# Mutating a minibinder against Csm2

A tyrosine sits among the helices of this binding site, offering both an aromatic face and a hydroxyl for hydrogen bonding. It belongs to the target, the CRISPR system Cms protein Csm2 from Bacteroidota.

Target sequence: MAQPRQQDQRRGRENQPPRQWVDDFDPKWIQKGIDKTGISFCEKFGKFLKEQNLSSSQIRNVFGELKRIQMKGFESEKTAFLLLKPKMSYAVSREGKESLKELSKVFNKAYDAVDTESDNGTTHFNNLVDFMESVLAYHKAYGGK

Starting 63-residue binder: QSEEEEILRKLAEYAEYFPENPEKMDDKMYRLFDKLMEAIENGEDITEAAEELYEAVKEIIEQ

Folding the sequences together gives this model.
């Protein structure tokens, strides 16, 4: 019965500012590869997104583009990579869903960890894909769908 | 290449602004975003639409 209005729930019950998921993100999961701490984050975050009723249609569109870039070759698809943030921002703005906003913040930090100008860019990009894949896999695992 | 990449890189950074500031998405901003999204979907040259959006976002942020 407790219906969370985002501000009232956070304020009325705990009298504490809500911790954002992006505050727990670590760029080393992108730059050096996901580790056990990163996998634990992906599991908890995926569960949170499911509990917040995030449907995955917009996420799958962005994730599909990540896979397309990966299959084509990151070094030849830099423009498509640069367009991912505007596309995510547009999706969040159109839907206004808090869980999608939280996902976009995490995505943006992971995105920023990819060094597009170094010899490591493709490796970072592949780790970004792995990270997003893990979040989505846990989202599905906790609710099917 | 370098000029196009520069505007797109800046736009990517500024695009994070709107999820945090949804009240700044007025009719003009939606039209500029729609123009960019349409160009992307149609496989058109996106440079002009991206530049227009970037300049509008920059104006808001620098207020």

All structures and effects here are computed predictions of the interface, not measurements. Each mutant is built from, and compared with, the best design so far, called the incumbent. Mutations are always in the binder, and target residues are marked as such.

## R9S and Y30F

Problem: Is the R9S/Y30F mutant a weaker or stronger predicted partner for the target?

Solution: Much stronger, it appears. In helix 1, S9 gives up arginine's salt bridge to target E117 and only grazes target L82. In helix 2, F30 loses tyrosine's hydrogen bond to the target S93 backbone but rests against target S93 and R94. A nonpolar ring may fit better here, though neither mutation is tested alone. This mutant becomes the incumbent.

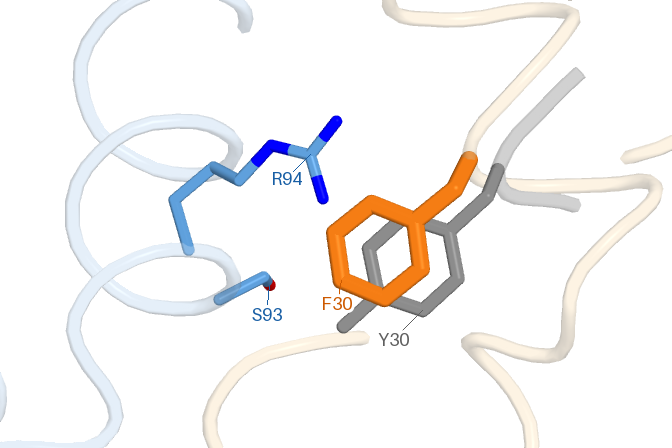
Y30F beside target S93 and R94, with the old side chain gray, the new one orange and target residues blue. The close-ups each come from a single predicted structure, whose polar contacts are dashed; the text goes by what most predictions agree on, which may be fewer bonds.

## E16D and F33L

Problem: With E16D and F33L, does the modelled binder become less sticky?

Solution: Yes, far less, and it cannot be placed reliably. The incumbent's E16, in helix 1, forms a salt bridge with target K85, while F33, in helix 2, lies against target P86 and Y90. Both replacements are smaller and may fall short of those partners.

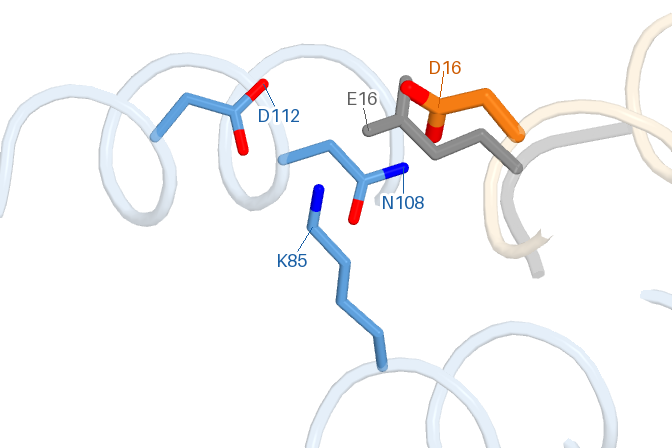
E16D overlaid on the incumbent's pose, near target K85, N108 and D112.

## E20P and F30M

Problem: Is E20P/F30M a predicted improvement over the incumbent?

Solution: No, it is a large step backward, with no dependable binding arrangement. Proline removes the acid that pairs with target K101 and K105, and may distort helix 1. Methionine removes the ring beside target S93 and R94. Either could be responsible.

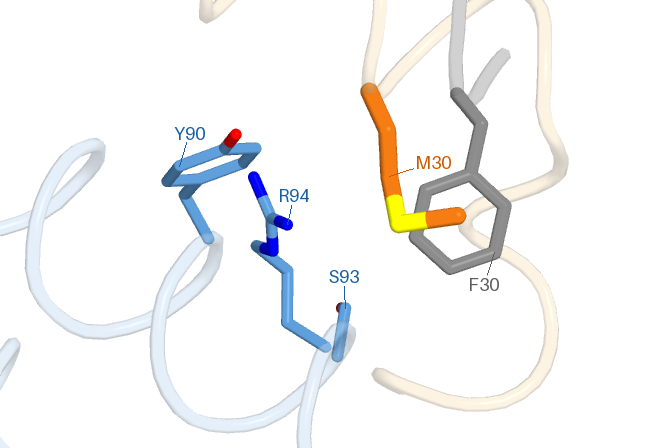
F30M near target Y90, S93 and R94.

## L8V and E16N

Problem: Is any binding benefit expected from L8V and E16N?

Solution: None; the pair is a serious liability. In helix 1, V8 keeps target L82 and trades target T79 for L83. Neutral N16 hydrogen-bonds to target N108 but forfeits the salt bridge to target K85, plausibly the costlier change.

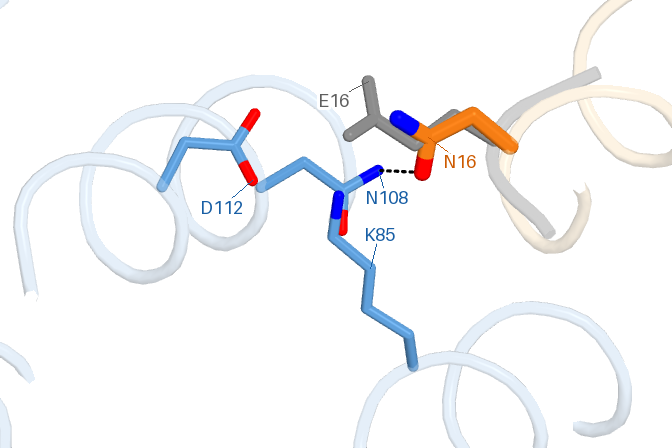
E16N among target K85, N108 and D112.

## E16I and E20R

Problem: E16I and E20R would impair predicted recognition of the target. True?

Solution: True, severely, and the binder's placement becomes uncertain. Isoleucine cannot pair with target K85, and arginine brings positive charge toward target K101 and K105. Losing both acids probably spoils the match with these lysines.

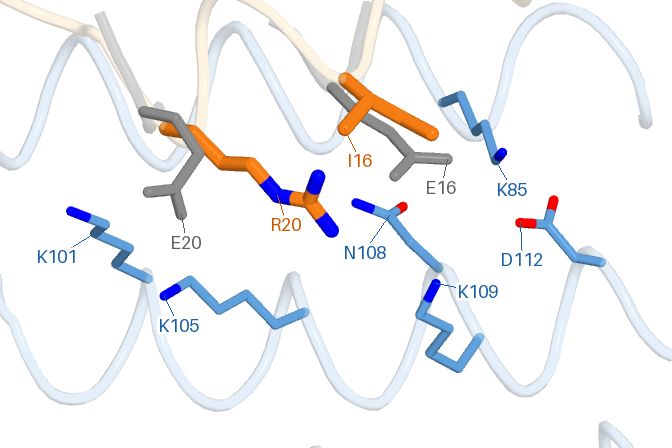
E16I and E20R overlaid on the incumbent's pose, near target K85, K101, K105, N108 and D112.

## L11Q and E20K

Problem: Up, down or flat: how do L11Q and E20K affect computed binding?

Solution: Sharply down, with no trustworthy model of the complex. L11, in helix 1, only brushes target P86, so polar glutamine has little direct contact to disrupt. The likelier cause is K20, which replaces attraction to target K101 and K105 with potential repulsion.

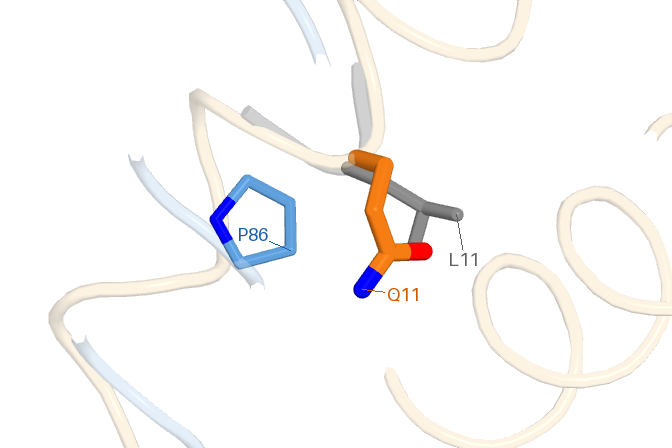
L11Q beside target P86.

## A12T and D34E

Problem: Do A12T and D34E make a weaker or stronger predicted partner?

Solution: Much weaker, it appears. In helix 1, T12 keeps alanine's contact with target K85, reaches target Y111 and hydrogen-bonds to the target L82 backbone. In helix 2, E34 loses aspartate's hydrogen bond to target Y90 and salt bridge to target R94. Binder L8 and F30 also lose contacts, suggesting that the larger side chains shift the fit.

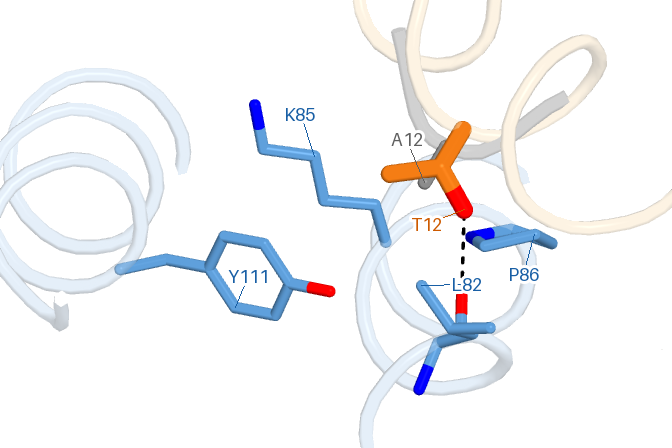
A12T among target L82, K85, P86 and Y111.

## A12W and F30E

Problem: Does the modelled binder become less sticky with A12W and F30E?

Solution: Yes, far less, and no convincing complex emerges. Tryptophan may crowd the space that alanine occupies against target K85. Glutamate could in principle pair with target R94, but it sacrifices the ring lying against that residue and target S93.

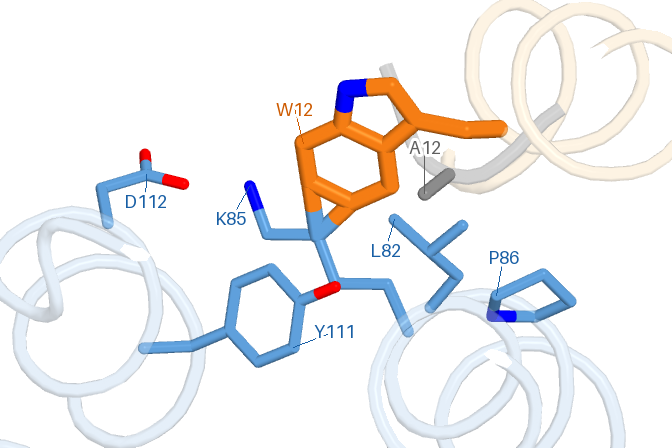
A12W near target L82, K85, P86, Y111 and D112.

## D34I and I40W

Problem: Is D34I/I40W expected to improve on the incumbent?

Solution: No, it falls far behind, and its position on the target is unresolved. Isoleucine cannot reproduce D34's polar bonds to target Y90 and R94. Farther along helix 2, tryptophan may be too bulky where I40 meets target L83.

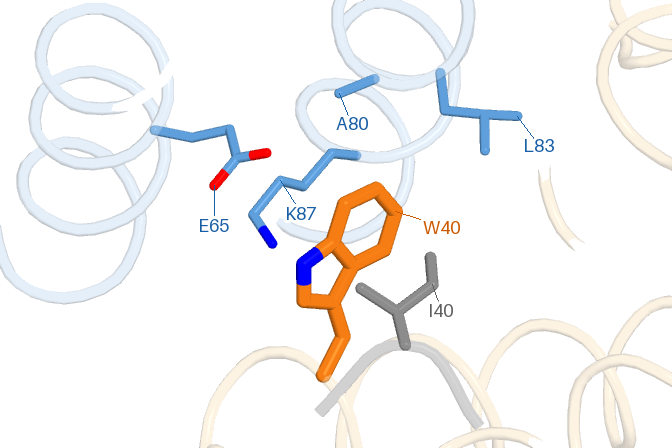
I40W near target E65, A80, L83 and K87.

## I40H and E55R

Problem: Do I40H and E55R offer any binding benefit?

Solution: Yes, a predicted benefit. H40 keeps target L83 and adds target A80, while position 55, in helix 3, has no lasting target contact before or after. Elsewhere, binder E5 gains target K78, M37 loses target P86, and D34 loses its salt bridge to target R94. Histidine's compact ring may explain the gain, but an indirect effect of R55 remains possible. The incumbent now carries both mutations.

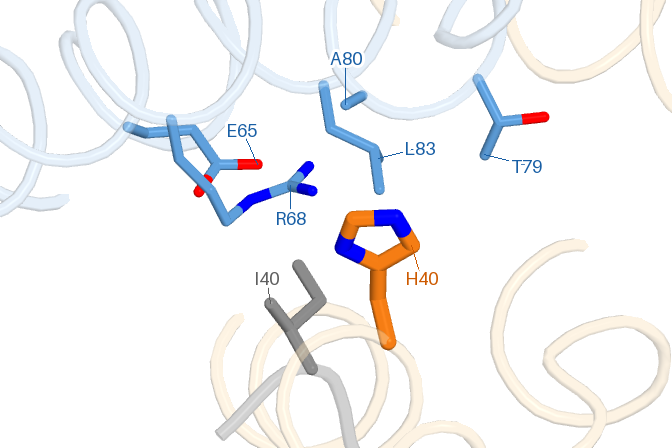
I40H among target E65, R68, T79, A80 and L83.

## F30M and L36I

Problem: F30M and L36I would impair modelled recognition. True?

Solution: True, and greatly. The incumbent's F30 spans target Y90, S93 and R94, whereas M30 retains only the tyrosine. Also in helix 2, I36 largely withdraws from leucine's partner, target L83. Both mutants containing F30M fare poorly, suggesting that a flexible chain cannot replace the flat ring.

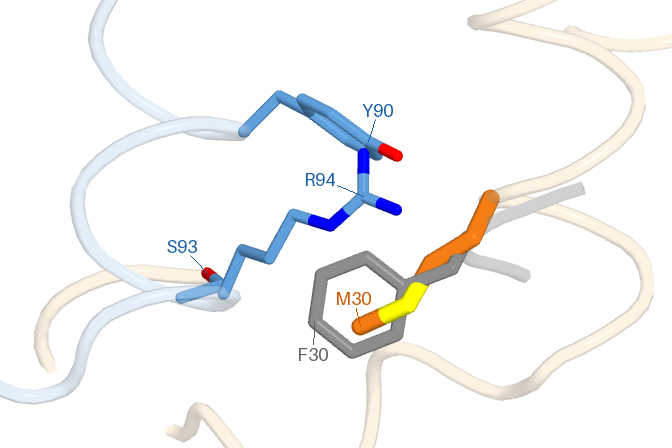
F30M beside target Y90, S93 and R94.

## E20M and M37W

Problem: Does predicted binding go up, down or stay flat with E20M and M37W?

Solution: Steeply down. In helix 2, W37 keeps methionine's contacts with target K87 and Y90 and adds target P86. Uncharged M20, however, merely skims target K101 and K105. The lost salt bridges probably matter, though tryptophan's bulk could also contribute.

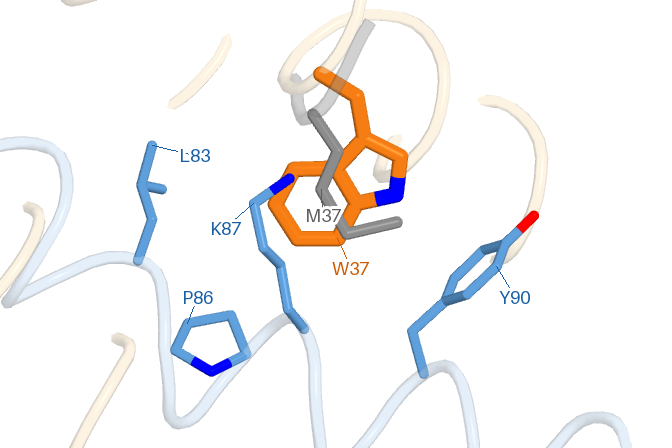
M37W among target L83, P86, K87 and Y90.

## E20K and I46M

Problem: Is E20K/I46M a weaker or stronger partner in the model?

Solution: Much weaker, it appears. In helix 3, M46 exchanges a faint contact with target T79 for a firmer one with target L83, and binder H40 gains a hydrogen bond to target E65. Yet K20 disengages from target K101 and K105, as like charges tend to do, which likely outweighs those additions.

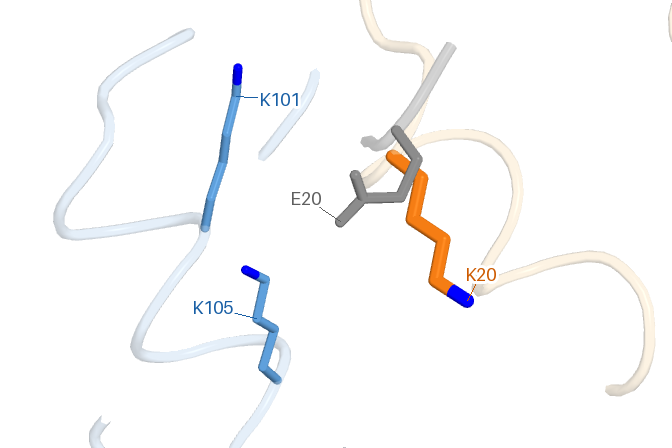
E20K near target K101 and K105.

## D26T and M37F

Problem: Are D26T and M37F expected to make the binder less sticky?

Solution: No, it becomes stickier. Loop position 26 stays clear of the target with either side chain. F37 adds target P86 to methionine's partners, target K87 and Y90, plausibly because a rigid ring covers this patch well. Binder E4 gains a hydrogen bond to target T79, while E5 leaves target K78. Neither mutation is isolated, and both pass into the new incumbent.

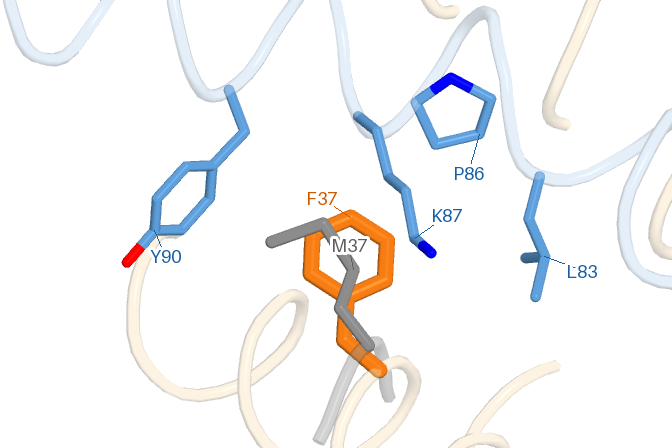
M37F among target L83, P86, K87 and Y90.

## E4H and M25L

Problem: Is E4H/M25L a computed improvement over the incumbent?

Solution: No, it is a step backward. In helix 1, H4 loses glutamate's hydrogen bond to target T79. In the loop, M25 lies against target Y90 and S93, but L25 only brushes the serine, perhaps because branched leucine has less reach.

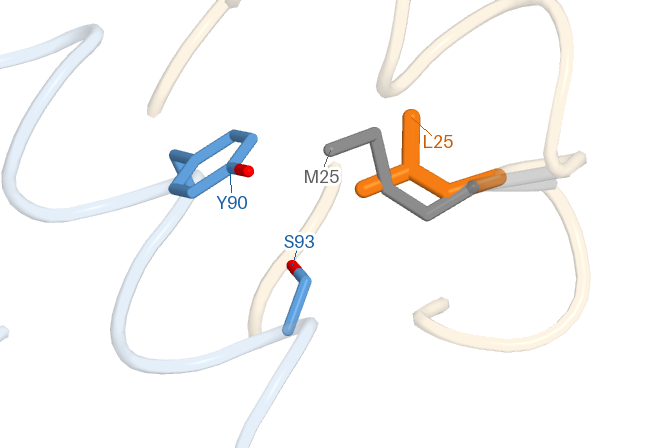
M25L beside target Y90 and S93.

## S9T and L36V

Problem: Is there any predicted benefit from S9T and L36V?

Solution: No benefit, no harm. T9 grazes target L82 just as serine does, and the smaller V36 loosens its contact with target L83. That contact seems dispensable, which points further toward F30M as the trouble in F30M/L36I. The incumbent stays.

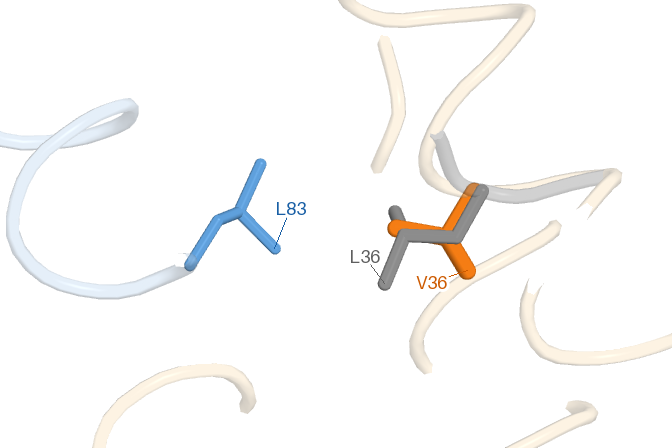
L36V beside target L83.

## A15S and Y17F

Problem: A15S and Y17F would impair predicted recognition. True?

Solution: Not true; recognition holds about steady. In helix 1, S15 loses alanine's contact with target K85 but keeps target P86 and the backbone hydrogen bond to target S89. Neither ring at position 17 engages the target. Both conservative mutations seem tolerated, but neither is kept.

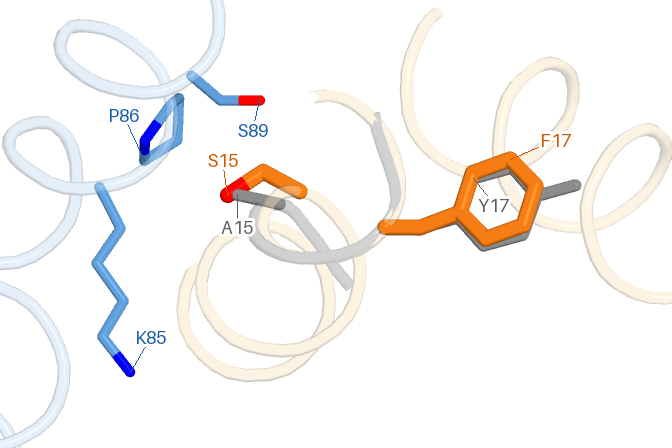
A15S and Y17F, shown with target K85, P86 and S89.

## Q1S and L8V

Problem: Up, down or flat: what do Q1S and L8V do to modelled binding?

Solution: Flat, so the incumbent remains. Terminal S1 gains a light touch on target T79. V8 again trades target T79 for L83 while keeping L82, and binder E4 loses its hydrogen bond. Valine's tolerance here suggests that E16N drives the loss in L8V/E16N, although the backgrounds differ.

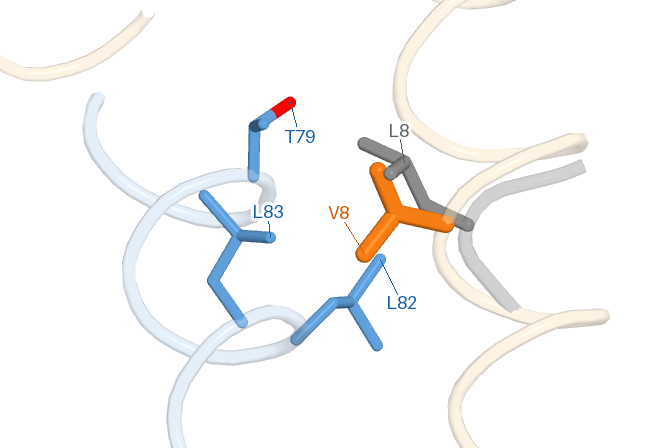
L8V among target T79, L82 and L83.

## E5R and L8F

Problem: Do E5R and L8F make a weaker or stronger predicted partner?

Solution: Weaker, it appears. In helix 1, R5 gives up glutamate's contact with target L82 and only skims target E117. F8 keeps leucine's partners, target T79 and L82. Binder E4 loses its hydrogen bond, but so does the neutral Q1S/L8V mutant, so the contacts do not settle the cause.

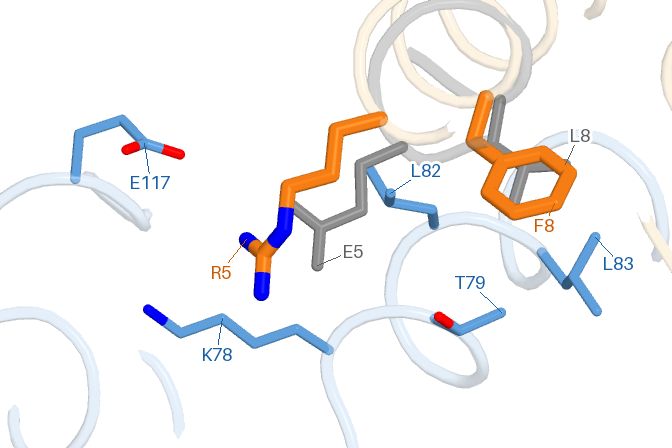
L8F and E5R near target K78, T79, L82, L83 and E117.

## The resulting design

The best design is the D26T/M37F mutant, which also carries R9S, Y30F, I40H and E55R. Its predicted binding is far better than the starting binder's, and its interface is modelled with confidence.

Final sequence: QSEEEEILSKLAEYAEYFPENPEKMTDKMFRLFDKLFEAHENGEDITEAAEELYRAVKEIIEQ

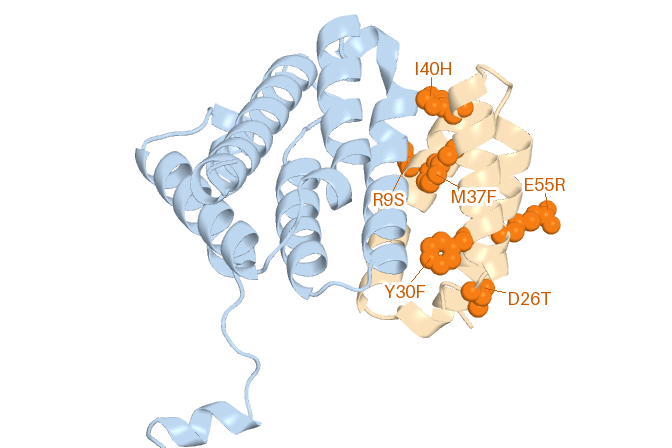
The whole final complex, with the target pale blue, the binder pale orange and side chains that differ from the start as orange spheres.

## What this target wants

Because the mutations come in pairs, preferences at single positions are inferences. On helix 1, the predictions favor glutamate at 16 and 20, facing target K85 and target K101 and K105 respectively. Every mutant replacing either fares far worse. They also favor small residues at 12 and 15, and an aliphatic side chain at 8 against target L82.

Around target Y90, the predictions favor phenylalanine at binder positions 30, 33 and 37, methionine at 25, and a hydrogen-bonding aspartate at 34. Histidine at 40 suits target A80 and L83. Positions 1, 17 and 36 tolerate conservative changes, and 9 accepts serine or threonine.

The predictions argue against positive charge at 20, losing the ring at 30, and tryptophan at 12 or 40. Added contacts alone are a poor guide, since several mutants gain them while predicted binding falls.